Reshaping a nanobody against RimP

The target is RimP from Longimonas, a ribosome maturation factor, and the sequence used may cover just one domain.

Target sequence: MPNDASAPTTLDEKIRAVVASVLRPTEYFLVDIEIRGHRGTRVVEIFVDGDDGIGHDDLAAISRDVGFELDVDEVVPGSYTLDVSSPGIKRPLTAPRQYQKNVGRELRIKYDDPDDGSTQYDVVTLTAADNETVTIELPSGSTHTLPYHAIERAKIELPW

Starting nanobody: QVQLVESGGGLVQPGGSLRLSCAASGSFSSIHEMGWYRQAPGEQRESVASMTSDGTATYADSVKGRFTISRDNAKNTVALQMNSLKPEDTAVYYCHAMIMDENSARQYWGQGTQVTVSS

The predicted pose of the binder on its target:
Amino acid sequence: MPNDASAPTTLDEKIRAVVASVLRPTEYFLVDIEIRGHRGTRVVEIFVDGDDGIGHDDLAAISRDVGFELDVDEVVPGSYTLDVSSPGIKRPLTAPRQYQKNVGRELRIKYDDPDDGSTQYDVVTLTAADNETVTIELPSGSTHTLPYHAIERAKIELPW
Amino acid sequence: QVQLVESGGGLVQPGGSLRLSCAASGSFSSIHEMGWYRQAPGEQRESVASMTSDGTATYADSVKGRFTISRDNAKNTVALQMNSLKPEDTAVYYCHAMIMDENSARQYWGQGTQVTVSS
């Protein structure tokens, strides 16, 4: 008998599936989720963003739609608080699509050198990003293509 | 840290009226939207009425003309005047609030209050 391997099995996976369904017809994407607390006191935080940001009306609509779907399917046992947020520009990049939307910008990045594994800390230009890798150009003109797991932290480099 | 407390439910005959009330307390900057949802046995929870802080009200088609939502922003309360009640209005009614700040939308629910319309 085939397993239902496509079905979500954890609370995190179930919430991600709901969010994906709500976001599918929109221009917005899931950045991350965080679940805190215990049954009856849980806080479900969902971080969403768009290539040009996300406005208050769309954030409210997404929150409403996610809340409805979570309740219909009784995904979260017990009482919970739902918090749908957008990340600020100063938050570190975490999702591949955040990197993709910021191609052409400078990053302050901490990463492992793909050749020797040594930790590097540079201000670089983000020249390309896809779902699996990021390409950066160092001030020297050298380039690296990094898998996301090689990046410990990356932030948009701000002029101040 | 936000609590919503409903009151005003009960048993009423068809054609009767009830007024639901809900107060929000706790730590929050402002409440973007307050309103009422309901859930009948075996059915999905549905929106009944909501009001944004600027006073814009939205109603489900099934209750338009019979229900009136009002809000007191200073007291963080919302009320639902339900007139011409029908057996189909029988449900648990939940107070709902959406609190927005610059980067987030948070939703809170009351415990629910039973409304029963019985012939």

Residues are numbered sequentially along each chain, without an antibody numbering scheme. The site on RimP spans a helical face, including His56, Ala60, Ser63 and Arg64, and a neighboring strand from Tyr80 to Ser85. The binder's CDR3 loop runs alongside that strand, pairing its backbone with the target's Leu82, Val84 and Ser86.

All structures and binding outcomes here are computational estimates, and none has been measured. Each design makes one change to the running best, which is initially the starting nanobody.

Problem. The binder's Met100, in CDR3, rests against the target's His56 and Ala60. Might the M100F variant be expected to bind more poorly?

Solution. Yes, poorer binding is expected. The model finds no reliable placement for this binder. A rigid ring may fit the helix surface less well than flexible methionine.

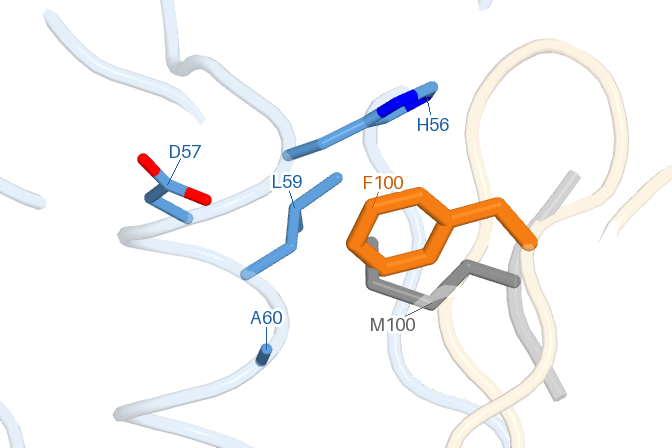
M100F near the target's His56, Leu59 and Ala60, with the old side chain gray, the new one orange and target residues blue. Throughout, dashed lines are the polar contacts of just the one model drawn; the description keeps to bonds found in a majority of the models.

Problem. The binder's Arg106, in CDR3, lies against the target's Asp83 and forms a salt bridge with it. Classify the predicted effect of R106Y on binding as increased, decreased or unchanged.

Solution. Decreased. The complex is no longer confidently modelled. The charge is gone, but the bulk of tyrosine could equally be responsible, and this design cannot separate the two.

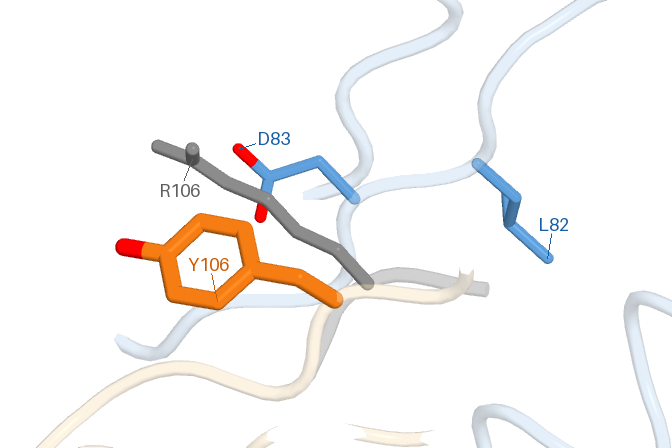
R106Y beside the target's Leu82 and Asp83.

Problem. The binder's Ser104, in CDR3, touches the target's Ser85. Is the S104F variant predicted to be better, worse or the same as the running best?

Solution. Worse. No dependable binding arrangement emerges. Position 104 sits between two residues that pair with the target's backbone, and a large hydrophobic ring may disturb that pairing.

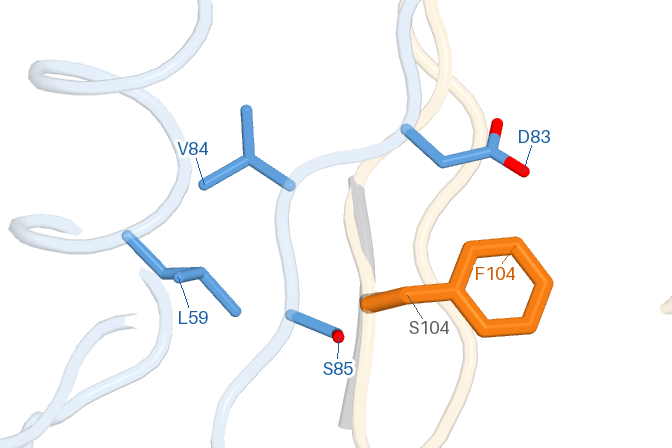
S104F with the target's Leu59, Asp83, Val84 and Ser85.

Problem. What does R106H, replacing the binder's salt-bridge partner for the target's Asp83, do to predicted affinity?

Solution. It leaves it about the same, so Arg106 stays. His106 touches Asp83 and hydrogen bonds to it, while the binder's Ser104 gains a hydrogen bond to the target's Ser85. The salt bridge appears to be replaceable.

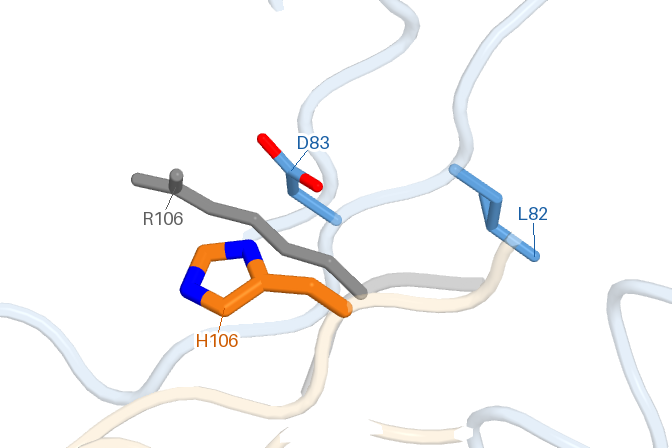
R106H beside the target's Leu82 and Asp83.

Problem. If we introduce M100Y, where the binder's methionine meets the target's His56 and Ala60, should we expect the binder to improve?

Solution. No, expect a large decline. The binder cannot be placed with confidence. As with phenylalanine, the ring probably fits badly, and the hydroxyl adds both length and a polar group needing a partner.

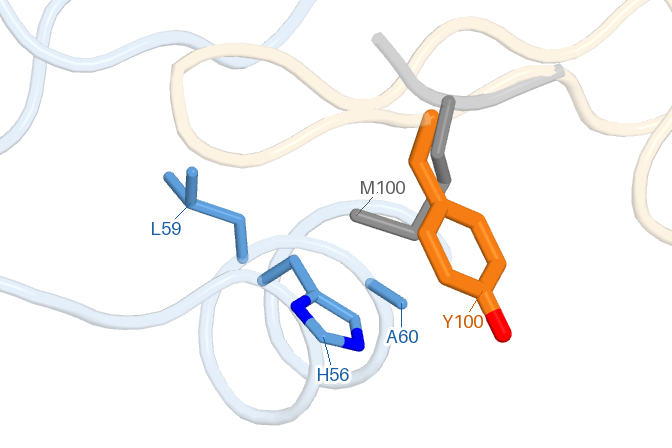
M100Y near the target's His56, Leu59 and Ala60.

Problem. The binder's Arg106 still pairs with the target's Asp83. Might the R106V variant be expected to bind more poorly?

Solution. No, it should bind better, and it becomes the running best. Val106 keeps contact with Asp83 without a salt bridge. Compact, beta-branched valine favors an extended backbone and may steady the strand pairing. With histidine tolerated and tyrosine unfavorable, shape seems to matter more here than charge.

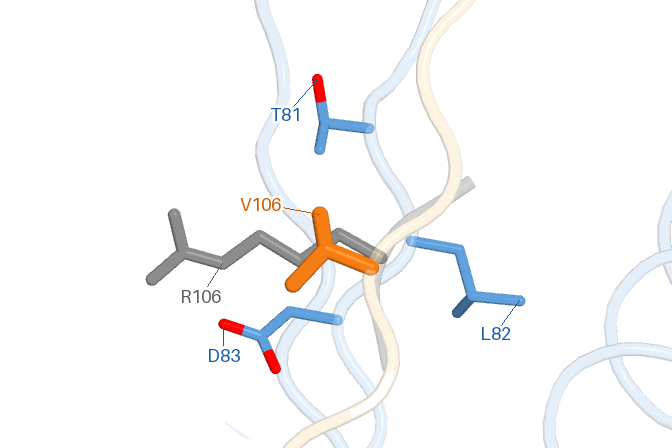
R106V with the target's Thr81, Leu82 and Asp83.

Problem. In the running best, the binder's Ala105 in CDR3 touches the target's Leu59 and hydrogen bonds backbone to backbone with its Val84. Classify the predicted effect of A105P as increased, decreased or unchanged.

Solution. Greatly decreased. The model loses any convincing arrangement of the complex. Proline has no backbone NH to donate and restricts the chain's shape, so it probably breaks the pairing at its center.

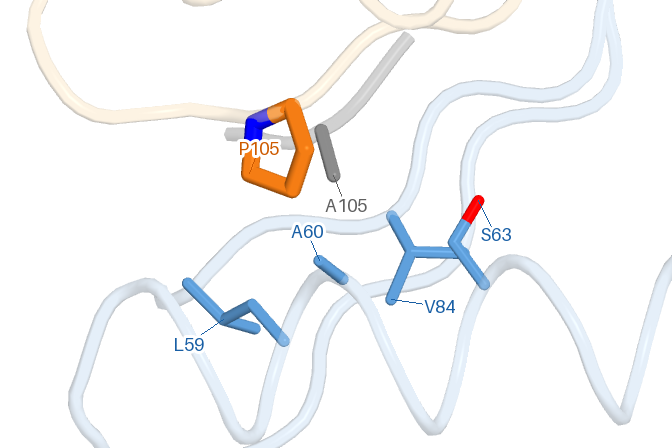
A105P among the target's Leu59, Ala60, Ser63 and Val84.

Problem. The binder's Ser104 sits against the target's Ser85. Is the S104V variant predicted to be better, worse or the same as the running best?

Solution. Much worse, with no trustworthy placement. What helps at 106 does not transfer to 104. Both valine and phenylalanine are larger and less polar than serine, suggesting that this spot prefers a small polar residue.

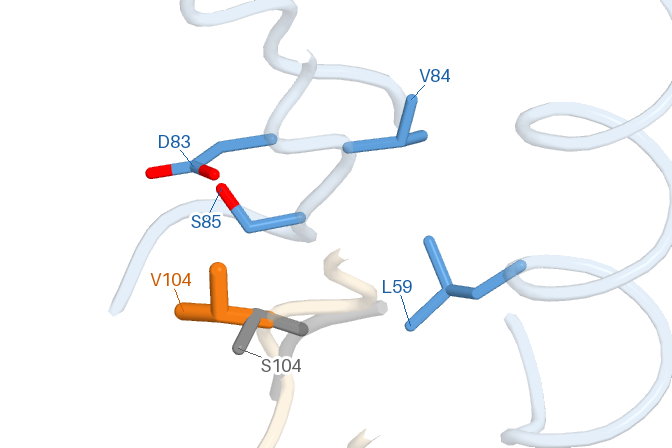
S104V with the target's Leu59, Asp83, Val84 and Ser85.

Problem. The binder's Gln107, in CDR3, hydrogen bonds to both the side chain and backbone of the target's Ser63, and pairs with the backbone of its Leu82. What does Q107T do to predicted affinity?

Solution. It reduces it. Thr107 keeps the Leu82 pairing and the bond to the Ser63 side chain but loses the one to the Ser63 backbone. The binder's Met98 also loses contact with the target's Arg64. Threonine is probably too short to reproduce glutamine's double hold on the helix.

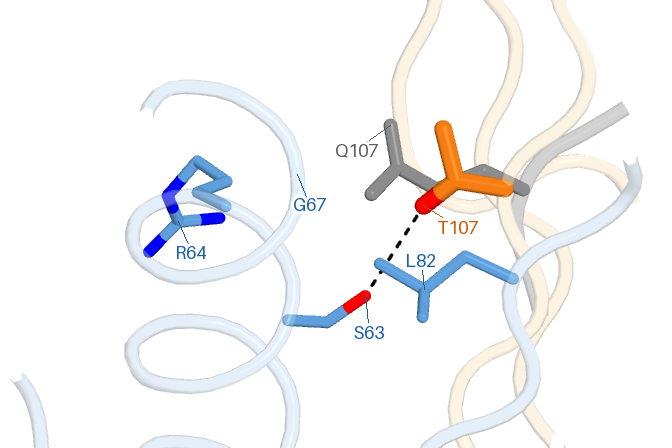
Q107T with the target's Ser63, Arg64, Gly67 and Leu82.

Problem. If we introduce M100H, at the binder's contact with the target's His56 and Ala60, should we expect an improvement?

Solution. No, expect a steep decline. The binding geometry becomes uncertain. Histidine is both rigid and polar, which reinforces the inference that this patch suits a pliable, nonpolar chain.

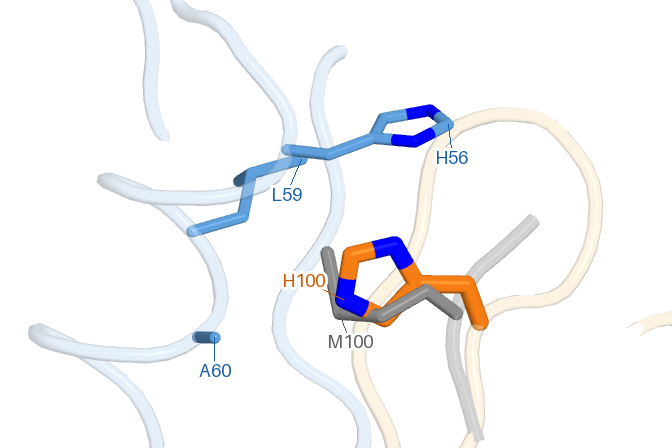
M100H near the target's His56, Leu59 and Ala60.

Problem. M100S puts a small side chain where the binder's methionine covers the target's His56 and Ala60. Might this variant be expected to bind more poorly?

Solution. Yes, poorer binding is expected. Ser100 only grazes His56 and no longer reaches Ala60, although the binder's Ala105 picks up contact with that alanine. Avoiding rings is apparently not enough, as the side chain must also fill the space.

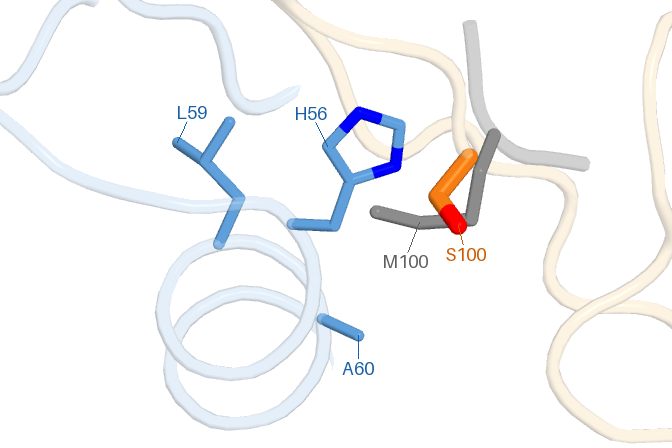
M100S near the target's His56, Leu59 and Ala60.

Problem. The binder's Glu102, in CDR3, hydrogen bonds through its backbone to the target's His56. Classify the predicted effect of E102Y as increased, decreased or unchanged.

Solution. Decreased. Tyr102 retains the same backbone bond, so the contacts do not explain the decline.

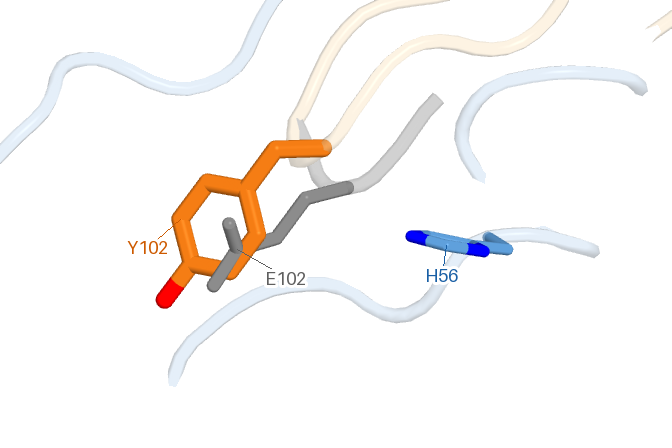
E102Y beside the target's His56.

Problem. The binder's Glu33, in CDR1, forms a salt bridge with the target's Arg64. Is the E33D variant predicted to be better, worse or the same as the running best?

Solution. Better, and it is carried forward with R106V. Asp33 keeps the salt bridge, and the binder's His32 now hydrogen bonds to the target's Asp57 and touches its Ala60. Meanwhile the binder's Met100 loses contact with Ala60, and its Asp101 loses a backbone bond to the target's His56. The shorter acid may draw CDR1 closer to the helix.

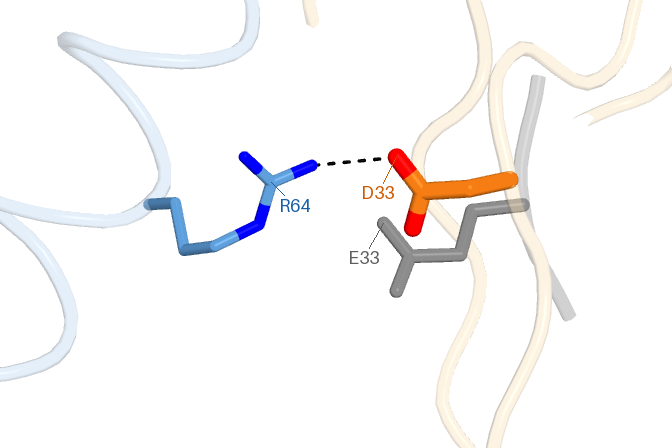
E33D beside the target's Arg64.

Problem. The binder's His32, in CDR1, now bonds to the target's Asp57 and lies against its Ala60. What does H32W do to predicted affinity?

Solution. It reduces it. Trp32 spreads over the target's His56, Asp57 and Ala60, and the binder's Met100 regains Ala60, but the hydrogen bond to Asp57 disappears. Broader contact seemingly does not make up for covering an acidic group without bonding to it.

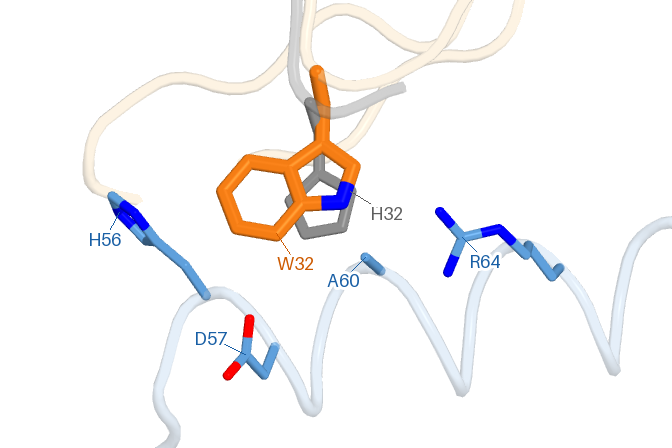
H32W with the target's His56, Asp57, Ala60 and Arg64.

Problem. The binder's Asp33 holds the salt bridge to the target's Arg64. If we introduce D33Y, should we expect the binder to improve?

Solution. No, expect a large decline. Tyr33 makes no lasting contact with the target, and the binder's His32 loses its bond to the target's Asp57. The binder's Gln44, Ala105 and Tyr108 gain contacts with the target's Val72, Ser63 and Thr81 respectively, but these appear insufficient. Unlike the salt bridge at 106, this one seems important.

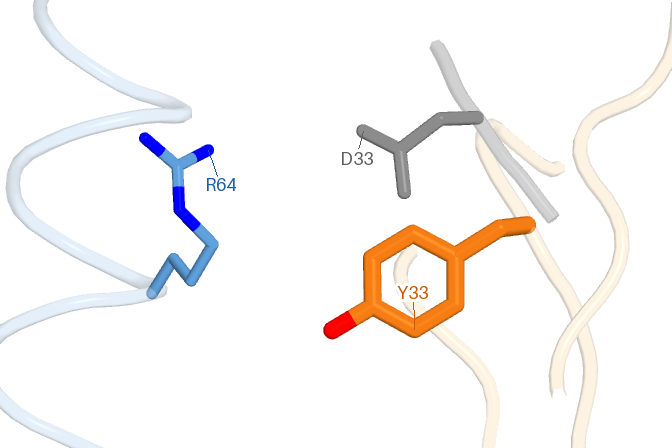
D33Y beside the target's Arg64.

Problem. The binder's Asp101, in CDR3, has no steady contact with the target in the running best. Might the D101G variant be expected to bind more poorly?

Solution. No, it should bind better, and it becomes the running best. The backbone of Gly101 hydrogen bonds to the target's His56. The binder's Met100 regains the target's Ala60, its Ala105 bonds through the backbone to Ser63, and its Arg45 recovers a salt bridge with Asp71. In exchange, the binder's His32 leaves the target's Asp57 and Ala60, and its Met98 leaves Ser63. Glycine may let the loop turn more easily and settle against the helix.

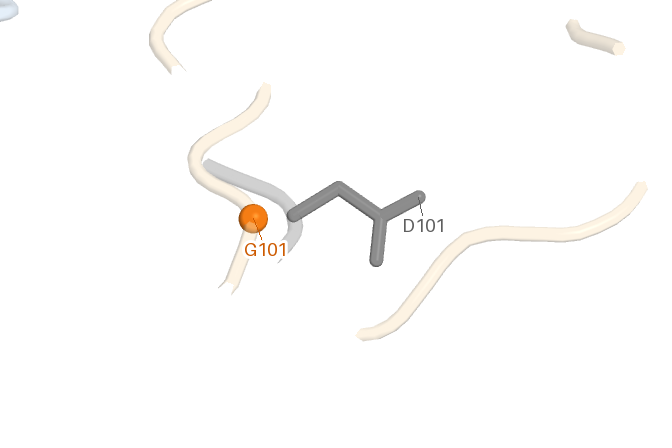
D101G, with no target residue close enough to be drawn.

The best design overall is E33D+D101G+R106V. It is predicted to bind far better than the starting nanobody, although confidence in its modelled interface is only moderate.

Final sequence: QVQLVESGGGLVQPGGSLRLSCAASGSFSSIHDMGWYRQAPGEQRESVASMTSDGTATYADSVKGRFTISRDNAKNTVALQMNSLKPEDTAVYYCHAMIMGENSAVQYWGQGTQVTVSS

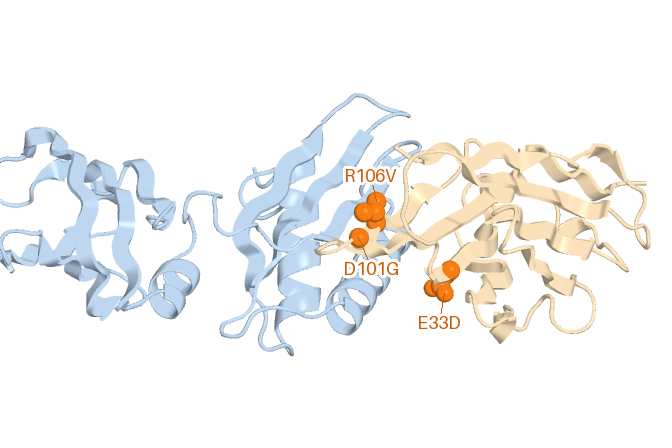
The whole final complex, with the target pale blue, the binder pale orange and the side chains that differ from the start as orange spheres.

The predictions favor a binder that extends RimP's strand while gripping the adjacent helix. The binder's Asn103, Ala105 and Gln107 supply the backbone pairing with the target's Ser86, Val84 and Leu82. Along this stretch, the favored side chains are small, polar serine at 104, compact valine at 106, and glutamine at 107, long enough to bond twice with the target's Ser63.

On the helix, the predictions favor a short acid at binder position 33 facing the target's Arg64, flexible methionine at 100 over its His56 and Ala60, and glycine at 101 for the turn. The binder's Gln44, Arg45, Met98, Tyr108 and Trp109 also contact the target, but their importance is untested. The changes to avoid are proline at 105, larger hydrophobic residues at 104, shortening 100 or 107, and large aromatics, which lower predicted binding at 32, 33, 100, 102, 104 and 106.